Interviewer: What is the target?

Designer: Prophage minor tail protein Z (GPZ) from Negativicutes, possibly just one domain of it. The site combines an exposed strand edge with neighbouring helices. All structures and binding outcomes here are computed, and none is measured.

Interviewer: The target sequence is: MIEIDASALDRAEEMLKGIPGAAKKAVNSAAKRTVRGAKKDAVQKVKERYTIKPSYITRTMSFDWGGGSFGFSSKGRVNDLAYFKHNPGKVPQRRPATGKYLYSQVIKGEGGTIAHAFLAKMRSGHIGVFQRAGHGASNTSLPIEKLSGPSTPQMLESPAVSSFIQRKMEERLAVNVEHEVNAFLMGYRK

Our starting minibinder, a strand and two helices, is: MYDFKYIFSKGDKGEIFFLKLLLNRLKNILKRKKSDPSTPPETIIFLIIVIKLLEKMIKKMEKENK

Computed backbone of the complex, before any changes:
């Protein structure tokens, strides 16, 4: 009886010595797993709401970890409007002669036409949506401006996307911490 | 140039949250083992000691995070 109690205390103290280190490792693992999953959720949510080609989302994104912080970020300029759904979908063989419209849809289901806009290929081979400036003054020889839609950071910041990311982050963190507790207990299982 | 950043700090609260979840799981295990007549007495004593020491550790960590 006395020896059994002393053995139980020794086992308990040995387990407790490992707990602070195990807690730190478990939180780090759960946090990284959570951030990786939440980044996937964020990309999926942007794809559901915007017509942007998916590679233009993911190429701007990176993970940020270190110093007790975990997260992901996106950095970038505004996206070319050509990265979003548009009609015509291909560069015409000749530039339209009449004040033609380009149909553009940035947010799914919310498309419209842009007056004097057209799809064209640059010397570099880059395809963009352009518009002639100077409406109502002189319209020949006017400068051409490349049109843009929202940047990937702007799409992620939108309330529908950002609130979704926060909710998914919280859900995934809870599940992943629970998984780490289970893994820790399995190491002490008989 | 535009920036979006979503960062959370595991910080002080993440480790406490893990330990509290572990504590709750150990309490449930103890309840189940007490109900099982085949459980060795030293297992019961072990769980009681671990639970008490873990509660003390959590209280200490909560004080240090103020």
């Amino acid at each position: 009886m006395i020896e059994i109690d002393a053995s139980a205390l020794d086992r308990a103290e040995e387990m407790l010595k490992g707990i602070p280190g195990a807690a730190k490792k478990a939180v780090n693992s759960a946090a990284k797993r959570t951030v990786r999953g939440a980044k996937k959720d964020a990309v999926q949510k942007v794809k559901e709401r915007y017509t942007i080609k998916p590679s233009y989302i993911t190429r701007t994104m990176s993970f940020d970890w270190g110093g007790g912080s975990f997260g992901f970020s996106s950095k970038g300029r505004v996206n070319d409007l050509a990265y979003f759904k548009h009609n015509p979908g291909k560069v015409p063989q000749r530039r339209p002669a009449t004040g033609k419209y380009l149909y553009s849809q940035v947010i799914k289901g919310e498309g419209g036409t842009i007056a004097h806009a057209f799809l064209a290929k640059m010397r570099s081979g880059h395809i963009g949506v352009f518009q002639r400036a100077g409406h109502g003054a002189s319209n020949t020889s006017l400068p051409i401006e490349k049109l843009s839609g929202p940047s990937t950071p702007q799409m992620l910041e939108s309330p529908a996307v950002s609130s979704f990311i926060q909710r998914k982050m919280e859900e995934r963190l809870a599940v992943n911490v629970e998984h780490e507790v289970n893994a820790f207990l399995m190491g002490y299982r008989k | 140039m535009y920036d979006f950043k979503y960062i959370f700090s595991k910080g002080d609260k993440g480790e406490i949250f893990f330990l509290k979840l572990l504590l709750n799981r150990l309490k449930n295990i103890l309840k189940r083992k007490k109900s099982d007549p085949s459980t060795p007495p030293e297992t019961i004593i072990f769980l009681i000691i671990v639970i008490k020491l873990l509660e003390k550790m959590i209280k200490k960590m909560e004080k240090e995070n103020k």

It is the first baseline, and every edit is to the binder. Rate Y to V at position 2, F to W at 18 and L to F at 54 for affinity.

Designer: Strongly negative, the prediction says. In the baseline, strand residue Y2 touches target P153 and Q154, first-helix F18 sits between target helices at A23 and V177, and second-helix L54 meets target I19. The variant has no reliable pose, so blame is unclear.

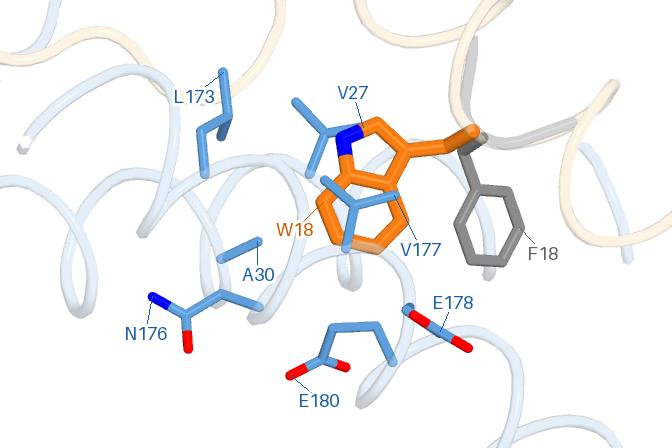
F to W at 18, overlaid on the earlier pose near V27 and V177, with the old side chain gray, the new orange and target residues blue. The close-ups each come from a single predicted structure, whose polar contacts are dashed; the discussion ignores those that don't recur across predictions.

Interviewer: Does F to L at position 8 with L to Y at 54 make a better binder?

Designer: No, a poorer one in the model. Strand residue F8 lies against target V35, F70 and L173. No convincing complex emerges, and the edits can't be separated.

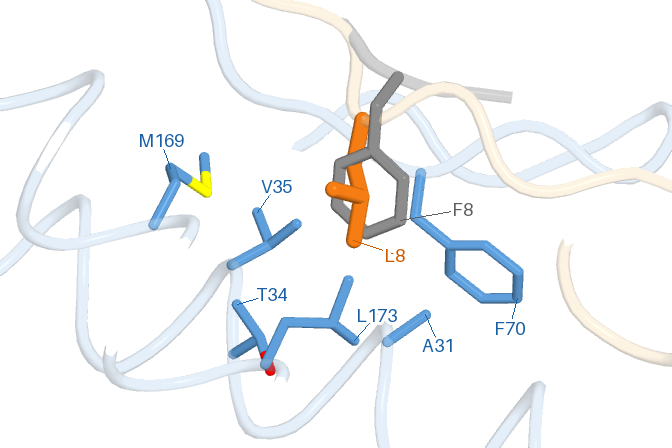
F to L at 8, near target V35, F70 and L173.

Interviewer: True or false: I to M at position 7 with L to V at 53 favors binding.

Designer: True, as predicted, and this becomes the baseline. I7 only grazes target D64 and S69 through G71, whereas the longer, flexible methionine settles against them, which may help. V53, on the second helix, still touches target L16.

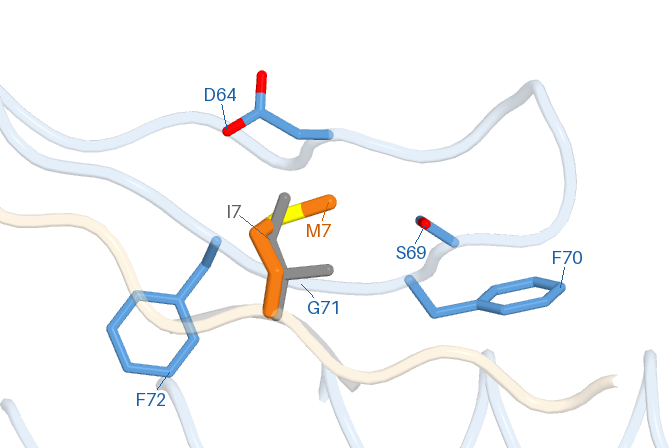
I to M at 7, near target D64, S69 and F70.

Interviewer: Rate D to A at position 3, K to E at 10 and L to A at 22.

Designer: Very negative, most likely, with no dependable pose. D3 touches target K75, K10 bonds to target G68 through its backbone, and L22 meets target V181, F184 and L185. Reversing a charge or shortening that leucine could each cost something.

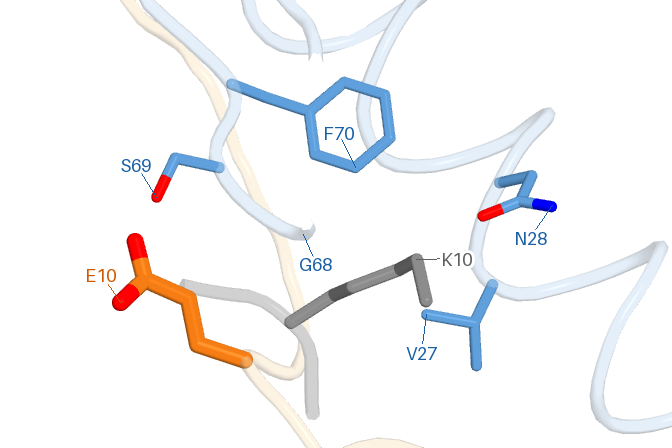
K to E at 10, overlaid on the earlier pose near target V27 and G68.

Interviewer: Is E to R at position 15, F to M at 18 and L to V at 22 an improvement?

Designer: No, it's predicted to be far poorer and can't be placed reliably. E15 lies by target K24, which might repel arginine, while the other edits trim the first helix's hydrophobic face.

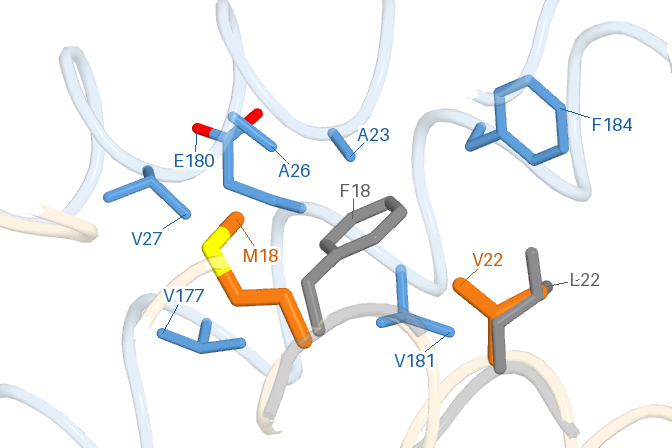
F to M at 18 and L to V at 22, overlaid on the earlier pose near target A23, V181 and F184.

Interviewer: True or false: Y to D at position 2, L to W at 21 and L to Q at 47 favor binding.

Designer: False; predicted binding suffers greatly, and the pose is uncertain. Aspartate lacks the ring Y2 lays on target P153, and tryptophan may crowd target V177, which L21 touches. L47 has no steady target contact.

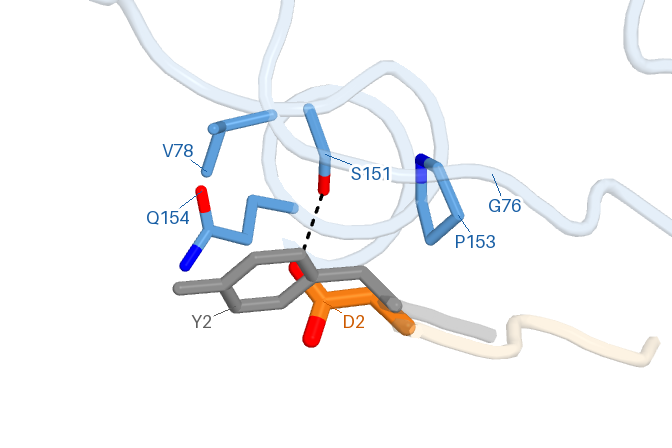
Y to D at 2, near target P153 and Q154.

Interviewer: Rate Y to F at position 6 with E to S at 42.

Designer: Null, most likely, so the baseline stands. F6 keeps the backbone bond to target F72 and contact with I165 and M169. On the second helix, S42 gives up bonds to target S7 and R11 and touches D5. Neither the hydroxyl nor the salt bridge seems essential.

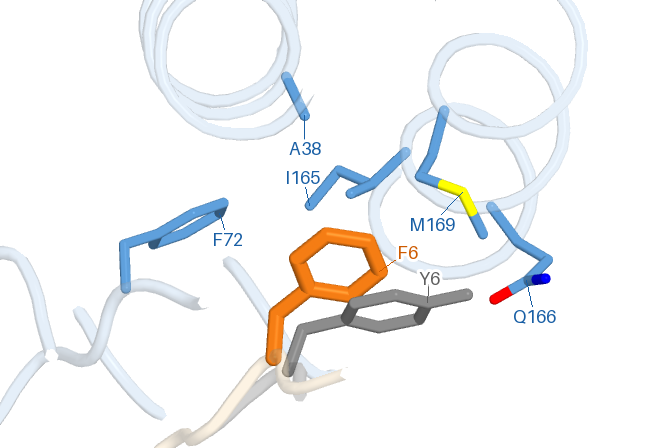
Y to F at 6, near target F72, I165 and M169.

Interviewer: Does F to V at position 18 with L to I at 22 bind better?

Designer: No, it's predicted to bind worse. V18 keeps target A23 and A26 but loses V177, E180 and V181, and I22 retains only V181. These branched side chains apparently reach too little of the hydrophobic surface.

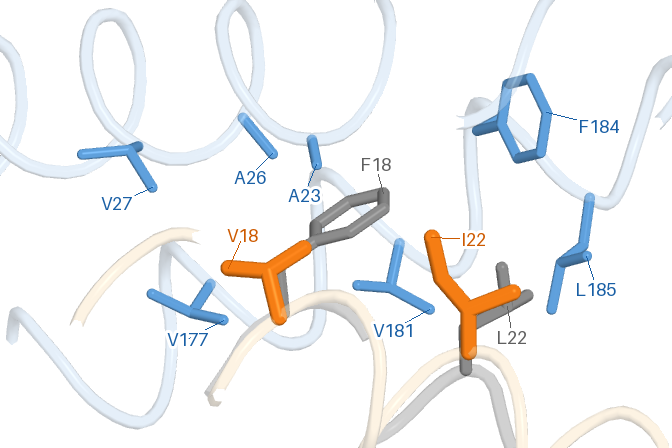
F to V at 18 and L to I at 22, near target A23, V177 and V181.

Interviewer: True or false: K to Q at position 5 with F to P at 46 favors binding.

Designer: False; the model disfavors it. Strand residue Q5 adds a hydrogen bond to target D64, but P46 loses target M15, and binder E42 loses its bonds. Proline may distort the second helix.

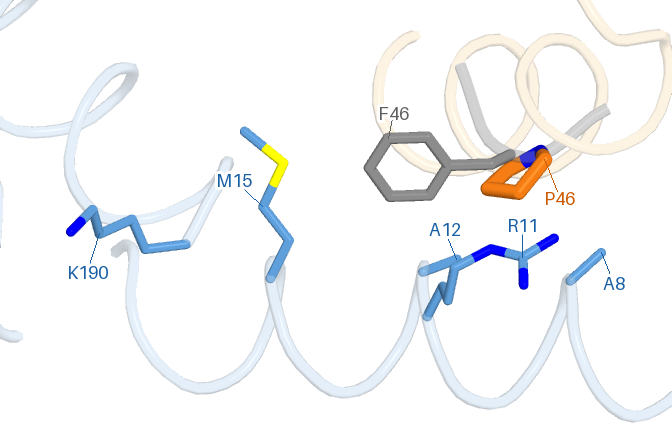
F to P at 46, near target R11, A12 and M15.

Interviewer: Rate G to R at position 14, R to H at 25 and L to F at 26.

Designer: Heavily negative, by prediction. R25 forms a salt bridge with target E178 and a hydrogen bond with N182, L26 touches target L185, and G14 skims target V27. None of these first-helix replacements holds a steady contact. Histidine is probably too short and too seldom charged to replace arginine.

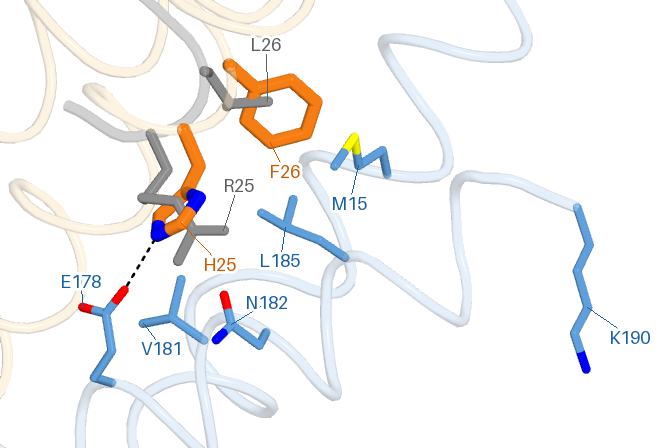
R to H at 25 and L to F at 26, near target E178, N182 and L185.

Interviewer: Is M to H at position 1 with L to M at 21 better?

Designer: No, it's modelled as on par and isn't kept. At the binder's tip, H1 retains only target R77, while M21 adds target E178 to V177. The changes may be minor or may cancel.

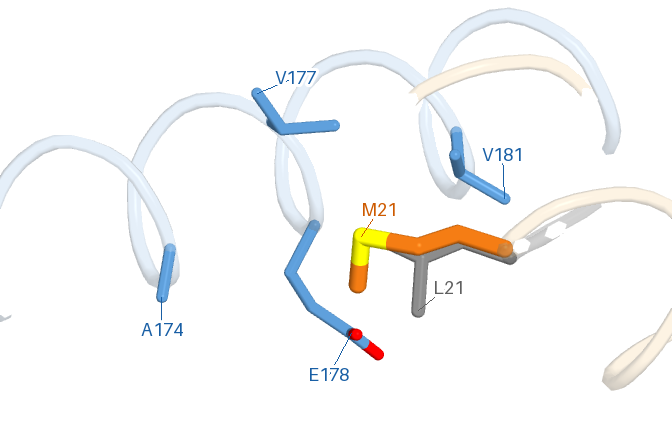
L to M at 21, near target V177 and E178.

Interviewer: True or false: F to Y at position 18 with R to I at 25 favors binding.

Designer: False; predicted binding falls sharply, with no trustworthy pose. Tyrosine brings a hydroxyl to a largely nonpolar spot, and isoleucine cannot pair with target E178. Either could matter.

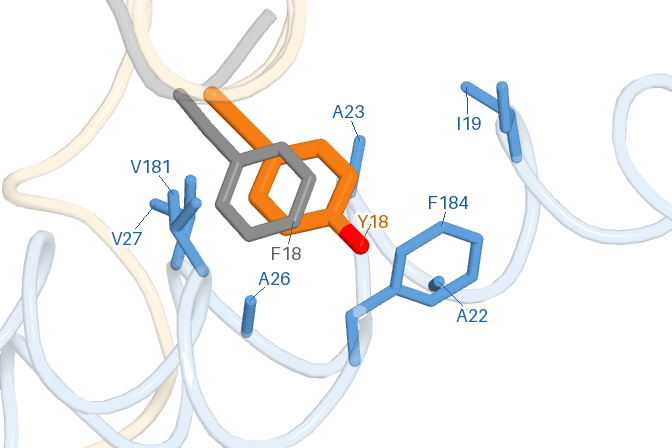
F to Y at 18, overlaid on the earlier pose near target A23, V181 and F184.

Interviewer: Rate G to S at position 11, F to Q at 46 and M to I at 57.

Designer: Strongly negative, most likely. G11 brushes target G68, M57 touches target P20, and F46 covers target A8, R11, A12 and M15. Polar glutamine may suit that patch poorly, but without a credible pose that's a guess.

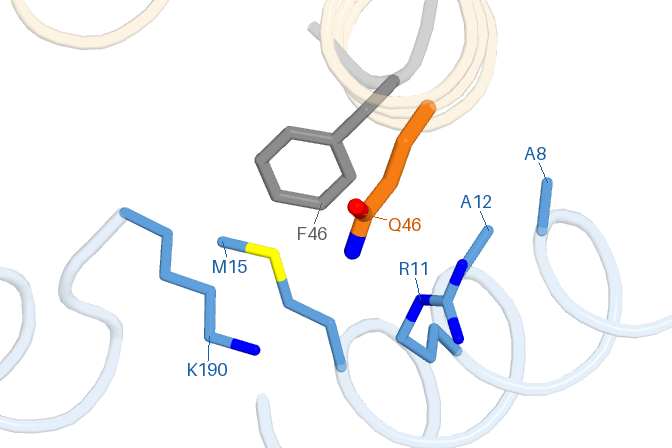
F to Q at 46, near target A8, A12 and M15.

Interviewer: Does F to M at position 8 with R to Q at 25 improve the binder?

Designer: No, it's much poorer in the prediction, and the pose shifts. M8 keeps its backbone bond to target F70 but stops packing against it. Neutral Q25 touches target V177 and V181, losing the bonds to E178 and N182, a plausible cost.

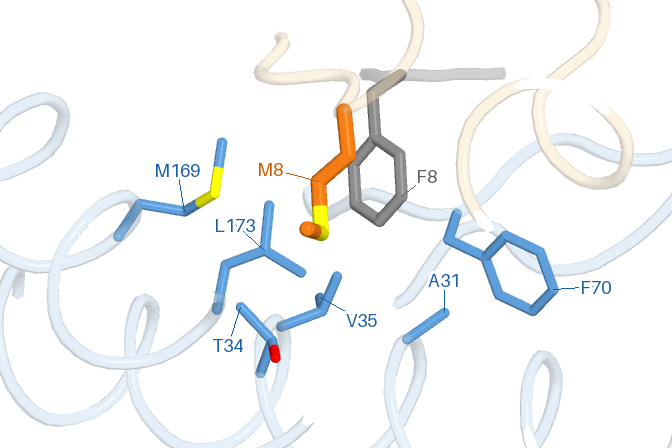
F to M at 8, near target V35, F70 and M169.

Interviewer: True or false: F to Y at position 18 with L to R at 26 favors binding.

Designer: False; the model strongly disfavors it and finds no firm pose. The hydroxyl at 18 returns, and a charge replaces the leucine against target L185. Both may fit poorly.

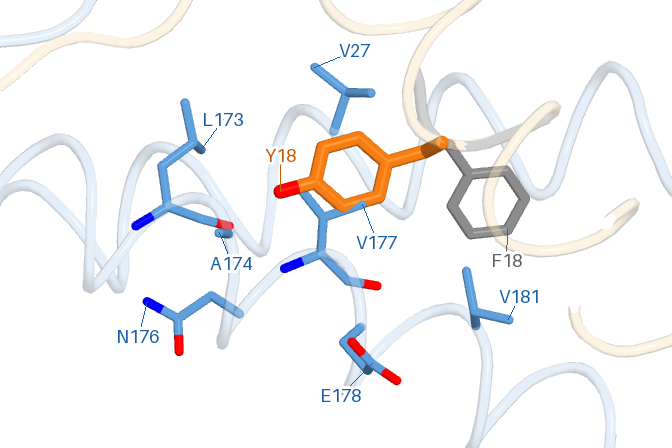
F to Y at 18, overlaid on the earlier pose near target V177 and V181.

Interviewer: Rate F to I at position 4 with F to L at 8.

Designer: Positive, most likely, making this the baseline. Both keep their strand backbone bonds. I4 touches less than F4 but retains target P153 and L156, while L8 trades target A31 and V35 for E170 and L173. Smaller side chains may seat the strand better. Since L8 also appears in the poorer variant with Y54, the accompanying edits evidently matter.

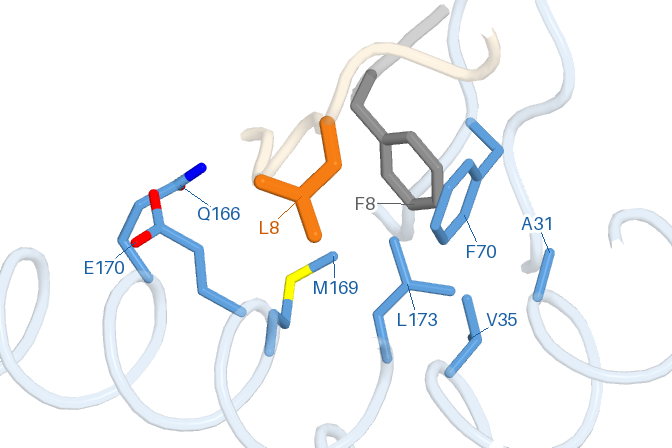
F to L at 8, near target F70, M169 and L173.

Interviewer: Is G to A at position 11, L to V at 21 and R to K at 25 better?

Designer: Yes, it's the better binder by prediction and the new baseline. K25 restores the salt bridge to target E178, which R25 lacks in the preceding baseline, and keeps the bond to N182. V21 touches only target V181, perhaps making room. A11 still just skims target G68 but may steady the helix. The credit can't be divided.

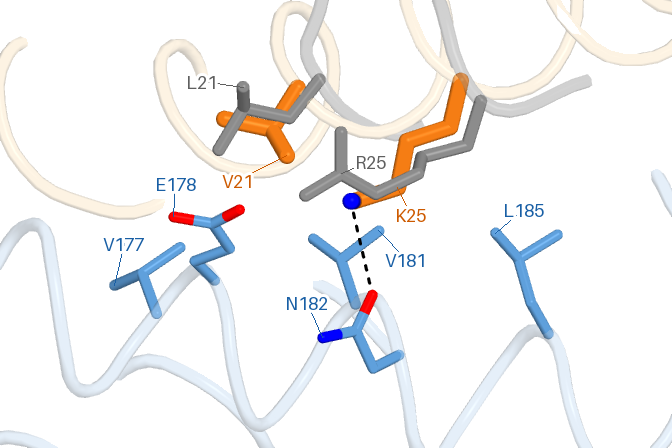
R to K at 25 and L to V at 21, near target E178, V181 and N182.

Interviewer: True or false: M to Q at position 7, E to D at 15 and I to G at 45 favor binding.

Designer: False; predicted binding is far worse. Q7 hydrogen-bonds to target S69 but loses methionine's packing. Shorter D15 hardly reaches target A23, K24 and V27, and second-helix G45 scarcely meets target A8. Lost packing in all these places probably outweighs the new bonds.

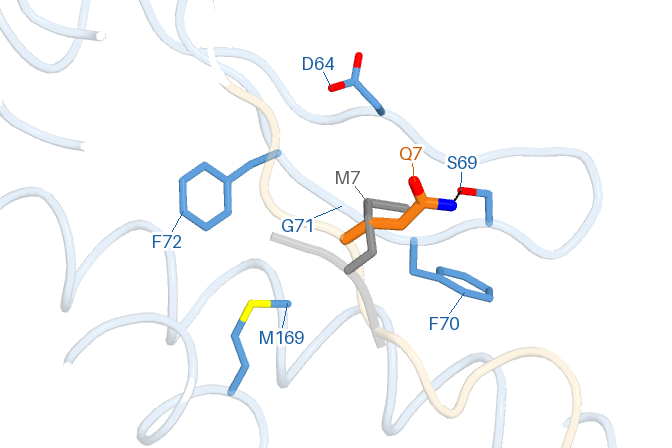
M to Q at 7, near target D64, S69 and F70.

Interviewer: Which design comes out best?

Designer: The last baseline, predicted to bind far better than the start. It carries I4, M7, L8, A11, V21, K25 and V53: MYDIKYMLSKADKGEIFFLKVLLNKLKNILKRKKSDPSTPPETIIFLIIVIKVLEKMIKKMEKENK

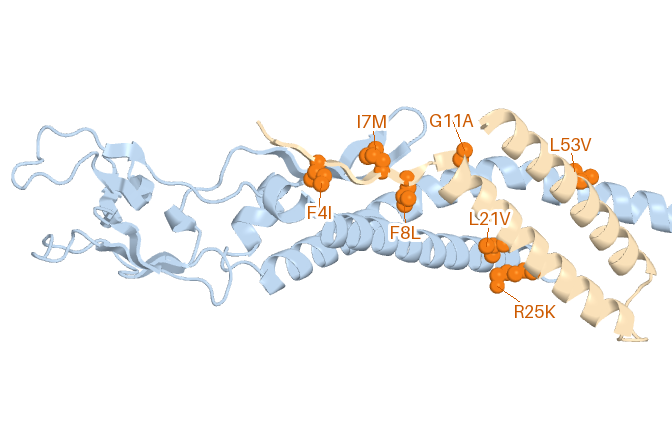
The final complex, target pale blue and binder pale orange, with changed side chains as orange spheres.

Interviewer: What does this target want from a binder?

Designer: The predictions favor a strand whose positions 2, 4, 6 and 8 pair with the backbone of target G76, S74, F72 and F70. That strand does well with rings at 2 and 6, medium aliphatic side chains at 4 and 8, and methionine at 7.

On the first helix, they favor F18 and L22 against the hydrophobic surface around target V181 and F184, and a long, positively charged side chain at 25 for target E178 and N182. On the second, F46 and its nonpolar neighbours cover target A8, A12, M15 and L16.

Avoid replacing F18, shortening L22, removing the charge at 25, or putting proline or glutamine at 46. Those edits always come with others, so each warning is an inference.